Substitutions in an antibody Fv against a HypC/HybG/HupF family chaperone

The target is a bacterial hydrogenase formation chaperone of the HypC/HybG/HupF family.

Target sequence: MCLGIPGQIIEITDMQNQLATVRIGGVKRQVNVACIIDDQHPIESCVGDWVLVHVGFAMNRIDQDEAAETLGILQEIAAD

Starting heavy and light chains, each numbered sequentially: VH: DVQLQESGPSLVKPSQTLSLTCSVTGDSVTSDFWSWIRKFPGNRLEYMGYVFPKGKTFYNPSLKSRISITRDTSKNQYYLDLNSVTTEDTATYYCANGLLSYWGQGTLVTVSA VL: DIVLTQSPATLSVTPGNSVSLSCRASQSVELELHWYQQKSHESPRLLIKYAAILESGIPSRFRGRGRGTRFRLSINSVETEDFGMYFCQQTLDELPTFGGGTKLEIK

Structure prediction before any mutation:
């Protein structure tokens, strides 16, 4: 399993510094999206993408269904 | 399985540059992010910095003016350069993958006149 | 910087007994808290990732829990190979930081 906490990009908050808000479960977090932006994926197009977040960066895009399942499991295990 | 191994000098004089190599096998230096961590006498761990798959780096602000992390994808290695060392840089230096699930064996570097 | 405070600094235990180690963060790190073991003359070894997920190959007697600012690592029925240092680490922001460690030693 690739490490990183799953989240969904919900809005771009700073185009120049490549910052976005990512929702991780019920929590919103500012995340740098520079690692997932390229000529074919401009920053505007990343809203709605599911990503793995680590050290404040969106590391890569992931499948939505797997992301939601993984996040639910992580939050449930930690609550116990 | 991923393996990491540090190499470099064990003794460096003050004001010189400490240079270390991490050799990676079992994974590509471009498929993960890769880190340098050091452990001081007294068991304090410090995250020094890392390099991302696409080459972007992050450096601990306490080291920013002195540290450089680079890599050579053809040799599957990445490097630490720490300039202008003092005796306070005496530590065991580790390379590790970004999630710290794989660590090198560590190399003790002593900074001494 | 996010400060991680580990307690106790040293924990003496007779093999077979159970222990619990604490890590407190100066601000919420959500689930991005990891635990490492380091024995003398060895590299750190990842035990638990994301507060509660056991790393592959780690015995099930290790258990993590917590979220936000308060985290615990439990070891049920401590074995002789478990003695050494234990560190927590956060990866919430771009500068990962470590706790000061807890030394687990034989009583």
């Amino acid at each position: 399993m690739c490490l990183g906490i799953p989240g969904q990009i919900i809005e771009i908050t700073d185009m120049q510094n490549q910052l976005a808000t990512v929702r991780i479960g019920g929590v919103k977090r500012q995340v740098n999206v520079a690692c997932i932006i390229d000529d074919q994926h401009p920053i505007e197009s990343c809203v709605g993408d599911w990503v793995l977040v680590h050290v404040g960066f969106a590391m890569n895009r992931i499948d939505q269904d797997e992301a939601a399942e993984t996040l639910g499991i992580l939050q449930e295990i930690a609550a116990d | 399985d991923v393996q990491l191994q540090e190499s470099g000098p064990s003794l460096v004089k003050p004001s010189q540059t400490l240079s270390l190599t991490c050799s990676v096998t079992g994974d590509s230096v471009t498929s993960d992010f890769w880190s340098w961590i050091r452990k001081f006498p007294g068991n304090r761990l410090e995250y020094m910095g890392y390099v991302f798959p696409k080459g972007k780096t992050f450096y601990n602000p306490s080291l920013k003016s002195r540290i450089s992390i680079t890599r050579d994808t053809s040799k599957n290695q990445y490097y630490l350069d720490l300039n202008s060392v003092t005796t306070e840089d005496t530590a065991t230096y580790y390379c590790a993958n970004g999630l710290l699930s794989y660590w090198g064996q560590g190399t003790l570097v002593t900074v001494s006149a | 910087d996010i400060v991680l405070t580990q307690s106790p600094a040293t924990l003496s235990v007779t093999p077979g007994n159970s222990v619990s180690l604490s890590c407190r963060a100066s601000q919420s790190v959500e689930l991005e808290l990891h635990w490492y073991q380091q024995k003398s003359h060895e590299s750190p070894r990842l035990l638990i990732k994301y507060a509660a997920i056991l790393e592959s190959g780690i015995p099930s007697r290790f258990r993590g829990r917590g979220r936000g600012t308060r985290f615990r690592l439990s070891i049920n029925s401590v074995e002789t190979e478990d003695f050494g240092m234990y560190f927590c680490q956060q990866t919430l922001d771009e500068l990962p930081t470590f706790g000061g460690g807890t030394k687990l030693e034989i009583k």

All structures and changes in binding described here are predictions, not measurements.

1. The first trial changes light Ala51 to Thr, at a CDR-L2 position with no steady target contact. Predicted affinity improves, and this becomes the working design. The threonine makes no steady contact either, so the contacts do not explain the gain.

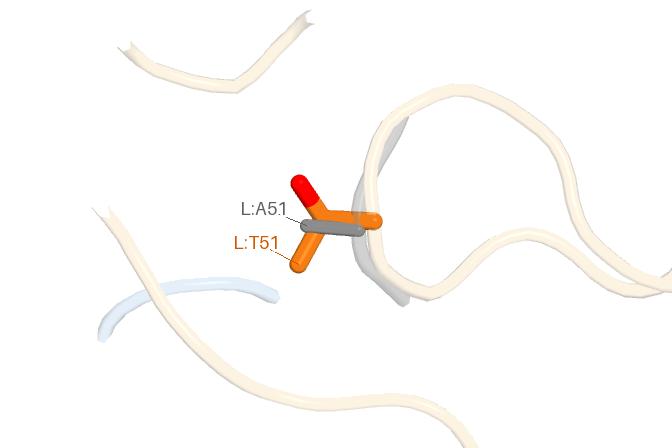
Light Ala51 to Thr, with the old side chain gray and the new one orange; target residues, blue in other close-ups, are too distant to appear. Dashes in these pictures mark polar contacts in a single prediction; some don't hold up in repeat predictions, and the text doesn't count them.

2. This trial combines light Leu31 to Phe, Leu92 to Lys and Glu94 to Asn. Leu31, in CDR-L1, touches target Ala78. In CDR-L3, Leu92 grazes target Arg29, Val55 and Gly56, and Glu94 meets target Phe57. With these in place, predicted binding is about the same, and the working design stays. Phe31 adds target Ile77, while Lys92 and Asn94 form backbone-mediated hydrogen bonds with target Arg29 and Val55, respectively, without net benefit.

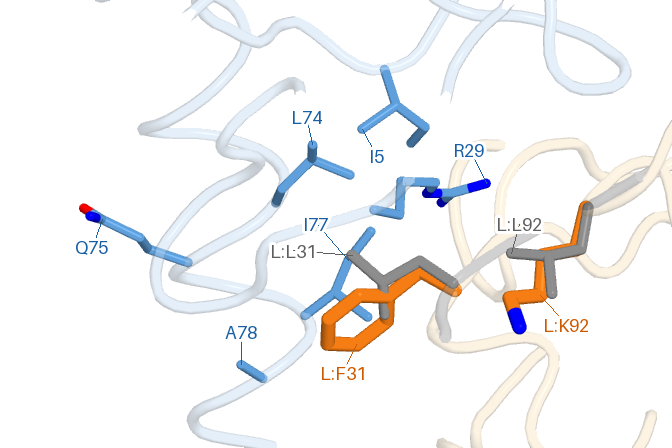
Light Leu31 to Phe and Leu92 to Lys, near target Arg29, Ile77 and Ala78.

3. The substitutions are heavy Phe33 to Asp, heavy Lys54 to Arg and light Pro96 to Ile. Phe33, in CDR-H1, lies against target His54 and Met59. Lys54, in CDR-H2, pairs with target Asp38 and bonds to the backbone of target Cys35 and Ile37, while Pro96, in CDR-L3, grazes target Val55. Predicted affinity falls sharply, and the variant is dropped. No reliable binding geometry emerges. A charge replacing the aromatic ring is a plausible cause, though it is not isolated.

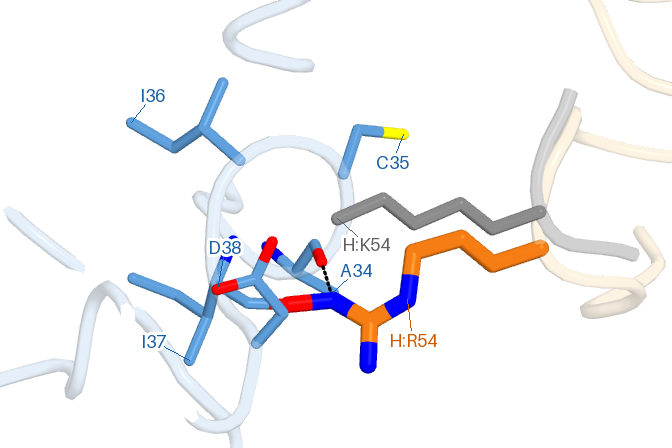
Heavy Lys54 to Arg, beside target Ala34 through Asp38.

4. This trial takes light Tyr50 to Lys, Ile53 to Val and Pro96 to Gln. In CDR-L2, Tyr50 covers target Leu3, Gly4 and Ile5, hydrogen-bonding to the Leu3 backbone and His54, and Ile53 touches target Ile77. Pro96 brushes target Val55. Predicted affinity is maintained, and the working design stands. The binder shifts: Lys50 bonds to the target Gly4 backbone and reaches Leu74, Val53 keeps target Ile77, and Gln96 meets target Val55. New CDR-L1 contacts may offset losses in CDR-H2.

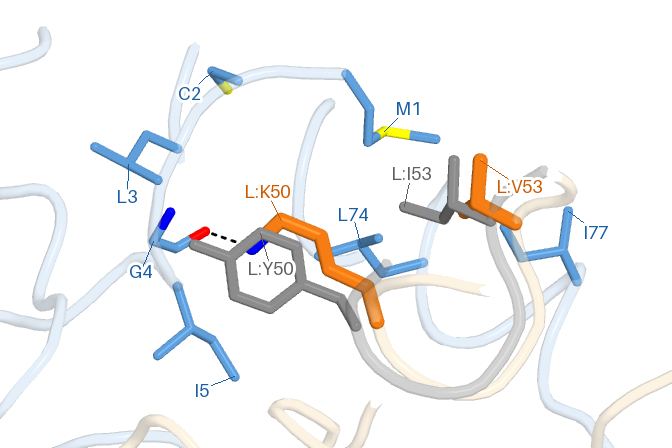
Light Tyr50 to Lys and Ile53 to Val, near target Leu3, Gly4, Ile5, Leu74 and Ile77.

5. Light Lys49 to His alters a framework residue that grazes target Leu3. Light Thr91 to Met alters a CDR-L3 residue that touches target His54 and Val55 and shares a backbone hydrogen bond with the latter. Predicted binding is weaker, and neither is kept. His49 reaches target Met1 and Met91 preserves the threonine's contacts, but salt bridges to target Arg29 and Asp38 disappear. The longer methionine may displace neighbouring loops.

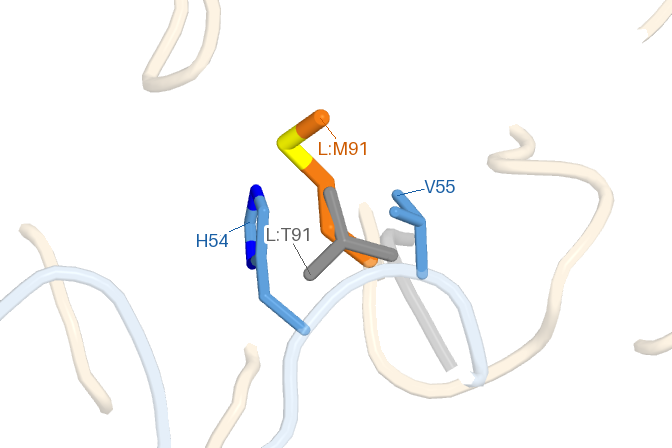
Light Thr91 to Met, beside target His54 and Val55.

6. Heavy Ser31 to Thr, at a CDR-H1 position without steady contact, accompanies light Tyr50 to Lys, which again removes the ring from target Leu3, Gly4, Ile5 and His54. Predicted affinity is essentially unchanged, so the working design remains. Thr31 stays clear of the target, and Lys50 again finds the target Gly4 backbone and Leu74. A long chain with a hydrogen-bond donor can apparently stand in for tyrosine.

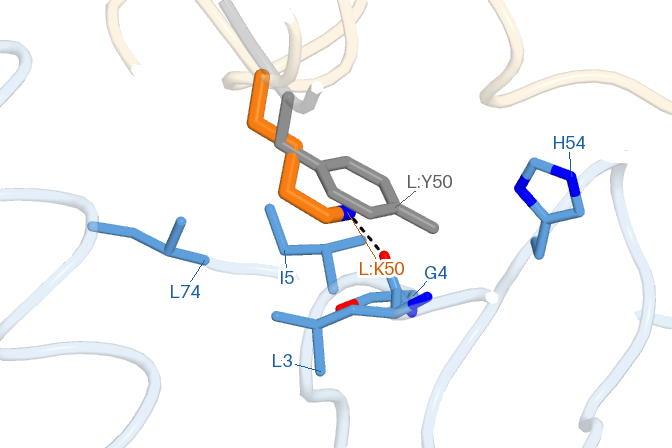
Light Tyr50 to Lys, with target Leu3, Gly4, Ile5, His54 and Leu74.

7. Light Leu31 to Phe is paired with light Ala52 to Val in CDR-L2. The old residues touch target Ala78 and Ile77, respectively, on a helix near the C-terminus. Predicted affinity worsens, and the pair is discarded. Both new side chains keep the same partners, while light Ile53 loses target Ile77. The branched valine may fit this helix less well than alanine.

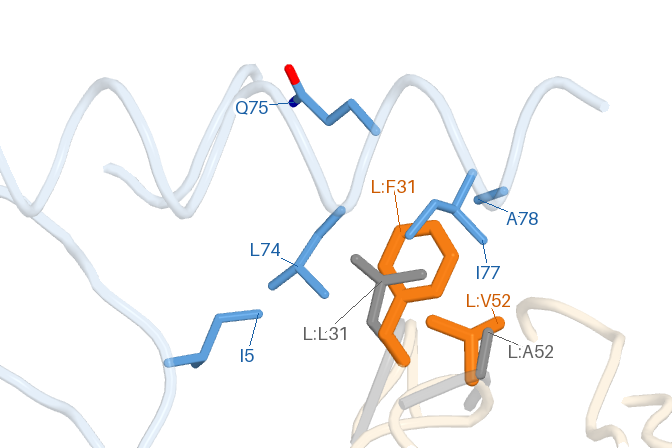
Light Leu31 to Phe and Ala52 to Val, near target Leu74, Ile77 and Ala78.

8. The substitutions are heavy Gly98 to Leu, in CDR-H3, and light Leu31 to Val. The glycine grazes target His54, and the leucine touches target Ala78. With both in place, predicted binding is weaker than for the working design, which stays. Leu98 meets target His54 as heavy Phe33 loses it, suggesting competition for space. The shorter Val31 only skims target Ile5, Leu74 and Ala78.

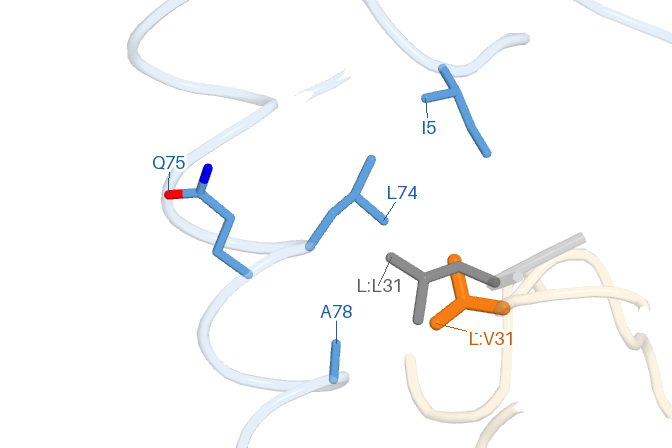
Light Leu31 to Val, with target Ile5, Leu74, Gln75 and Ala78.

9. This trial joins heavy Asp32 to Phe, at a CDR-H1 position lacking steady contact, with light Ala52 to Pro, beside target Ile77. Predicted affinity is about unchanged, and neither is adopted. Phe32 reaches target Met59, and the compact Pro52 touches target Leu74 and Ile77. Lost contacts, including those from CDR-H2 to target Asp38 and Phe57, may cancel these gains.

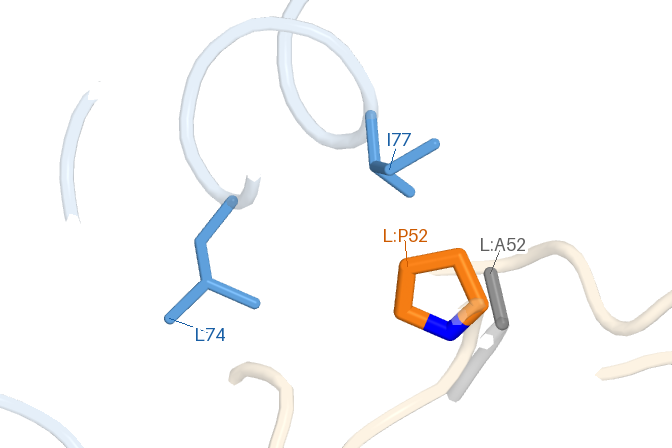
Light Ala52 to Pro, beside target Leu74 and Ile77.

10. Heavy Leu99 to Ile comes with light Pro96 to Arg. The leucine, in CDR-H3, rests against target Cys2, Leu3 and His54, and the proline brushes target Val55. Predicted affinity worsens greatly, and the variant is dropped. It has no dependable modelled position on the target. Altered branching at heavy 99 or a bulky charge at light 96 could be responsible.

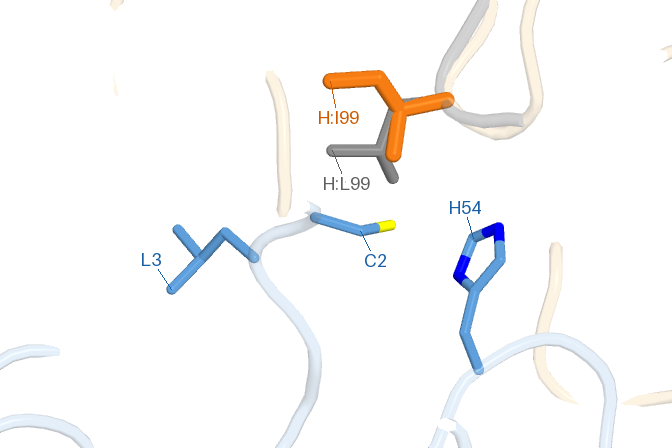
Heavy Leu99 to Ile, laid onto the earlier design's pose beside target Cys2, Leu3 and His54.

11. The trial combines light Leu31 to Phe, Glu32 to Phe and Thr91 to Ser. Leu31 touches target Ala78, and its neighbour Glu32 lies against target Ile5 and forms a salt bridge with Arg29. Thr91 contacts target His54 and Val55. Predicted binding is stronger, and all three enter the working design. Phe31 now spans target Ile5, Leu71, Leu74, Gln75 and Ala78, and Phe32 covers target Ile5, Ile24 and Val53. Ser91 only skims target Val55 and Gly56. Burying this largely nonpolar surface probably outweighs the lost salt bridges. Phe31 brought no gain in earlier combinations, so it may depend on its companions.

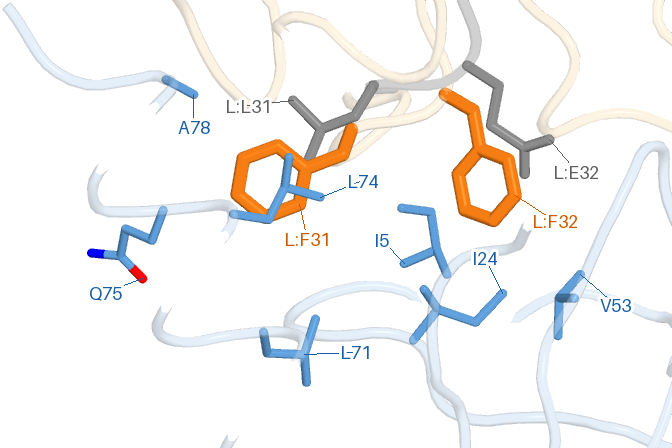
Light Leu31 to Phe and Glu32 to Phe, with target Ile5, Ile24, Val53, Leu71, Leu74, Gln75 and Ala78.

12. Heavy Lys54 to Tyr replaces a residue that now only grazes target Ile37. Predicted affinity is unchanged, and the lysine stays. The tyrosine lies against target Ala34 and Cys35, while heavy Leu99 loses target Met1. With its salt bridge already gone, this position seems to contribute little.

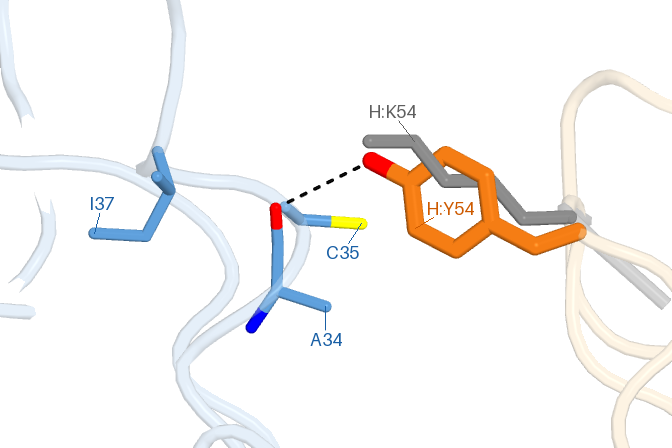
Heavy Lys54 to Tyr, near target Ala34, Cys35 and Ile37.

13. The substitutions are light Phe31 to Asn, Phe32 to Leu and Leu92 to Ile. The rings cover the target patch around Ile5, Ile24 and Leu74, and Leu92 touches target Arg29. Predicted affinity worsens markedly, and none is kept. Asn31 only skims target Ile5 and Leu74, and Leu32 retains just target Ile5. Ile92 keeps target Arg29 and adds a backbone hydrogen bond to Gly56. The loss of aromatic coverage is the likeliest cause.

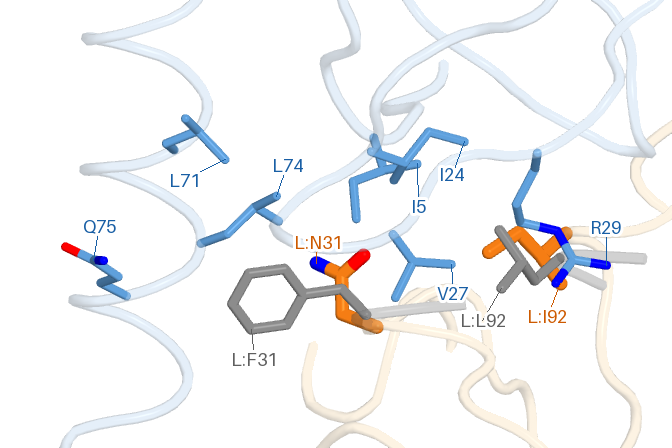
Light Leu92 to Ile and Phe31 to Asn, near target Ile5, Arg29 and Leu74.

14. Heavy Pro53 to Lys and Lys56 to Ile both lie in CDR-H2. The proline has no steady contact, and the old lysine grazes target Asn17 and Asn32. With these in place, predicted binding is stronger, and both join the working design. Lys53 merely brushes target Cys35, whereas Ile56 settles against target Phe57. That nonpolar pairing may explain the gain, although removing the proline could also let the loop adjust.

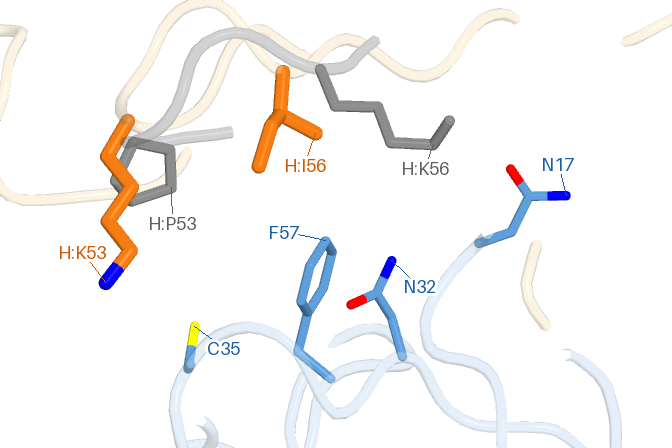
Heavy Lys56 to Ile and Pro53 to Lys, with target Asn17, Asn32, Cys35 and Phe57.

15. Light Thr51 to Arg changes a residue that now grazes target Ala78. Predicted affinity is greatly reduced, and the threonine stays. The arginine lies against target Ala78, while light Phe31 loses target Gln75, light Ile53 trades target Leu74 for Ile77, and light Glu30 loses target Ile24. A long, charged side chain probably disturbs the fit along the helix.

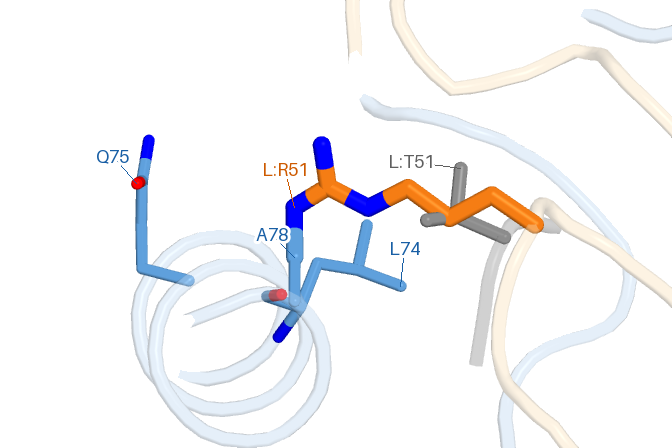
Light Thr51 to Arg, near target Leu74, Gln75 and Ala78.

16. This trial takes light Phe31 to Met, Ala52 to Leu and Ile53 to Leu. Phe31 touches target Ile5, Leu74, Gln75 and Ala78, Ala52 touches target Ile77 and Ala78, and Ile53 touches target Met1 and Leu74. Predicted affinity worsens sharply, and the set is discarded. Leu52 keeps its partners, but Met31 and Leu53 only skim target Ile5 and Ile77, respectively. Light framework contacts with target Ala79 and Asp80 also vanish. All three replacements are nonpolar, so shape seems to matter here.

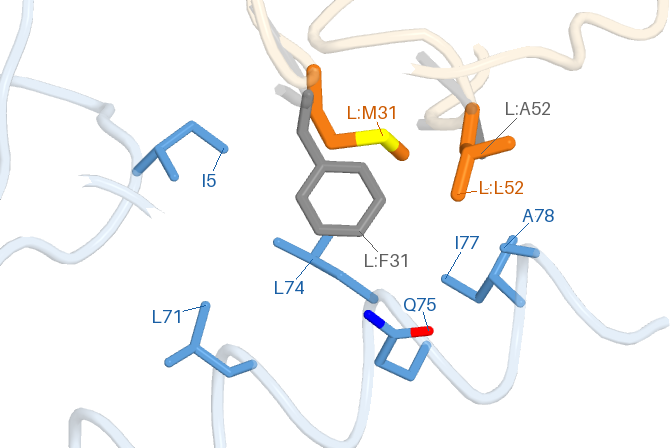
Light Phe31 to Met and Ala52 to Leu, with target Ile5 and the helix from Leu71 to Ala78.

17. Heavy Phe33 to Ser removes a ring that touches target His54, Val55, Phe57 and Met59. Predicted binding is far weaker, and the phenylalanine stays. The serine makes no steady contact. This lone substitution points to the ring as an anchor, consistent with the outcome of trial 3.

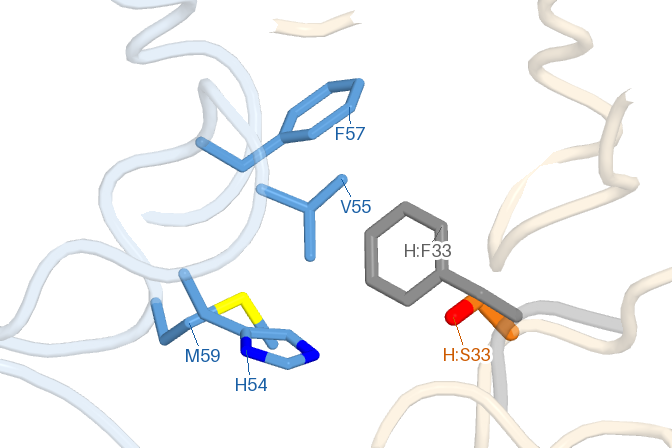
Heavy Phe33 to Ser, with target His54, Val55, Phe57 and Met59.

The best design is the working design from trial 14, carrying light Phe31, Phe32, Thr51 and Ser91 and heavy Lys53 and Ile56. Its interface is modelled with confidence, and it is predicted to bind far better than the starting Fv.

Final sequence: VH: DVQLQESGPSLVKPSQTLSLTCSVTGDSVTSDFWSWIRKFPGNRLEYMGYVFKKGITFYNPSLKSRISITRDTSKNQYYLDLNSVTTEDTATYYCANGLLSYWGQGTLVTVSA VL: DIVLTQSPATLSVTPGNSVSLSCRASQSVEFFLHWYQQKSHESPRLLIKYTAILESGIPSRFRGRGRGTRFRLSINSVETEDFGMYFCQQSLDELPTFGGGTKLEIK

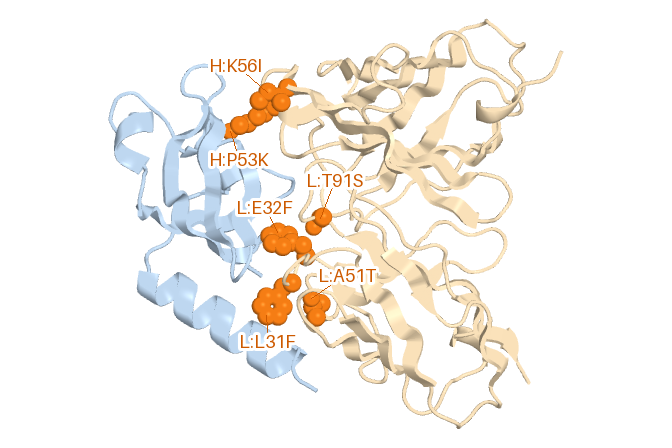
The final complex, with the target pale blue, the binder pale orange and side chains that differ from the start as orange spheres.

The predictions favor nonpolar coverage of two target regions. Around target His54, Val55, Phe57 and Met59, they favor an aromatic ring at heavy 33, flanked by heavy Phe52, Ile56 and Leu99. Across target Ile5, Ile24, Val53 and the helix bearing Leu74 and Ala78, they favor phenylalanines at light 31 and 32, so far best when accompanied by light Ser91. Small side chains at light 51 and 52, with light Ile53 beside them, suit that helix.

Polar contacts complete the modelled interface: light Gln27 with target Arg29, light Glu30 with the target Gly26 backbone, and light Arg63 and Arg65 with the target's C-terminus. The starting salt bridges to target Arg29 and Asp38 appear dispensable, and light 50 and heavy 54 tolerate either lysine or tyrosine.

The predictions argue most directly against serine at heavy 33 and arginine at light 51. From combined substitutions, they also caution against removing the CDR-L1 rings, placing valine or leucine at light 52, and adding bulk at light 91 or heavy 98.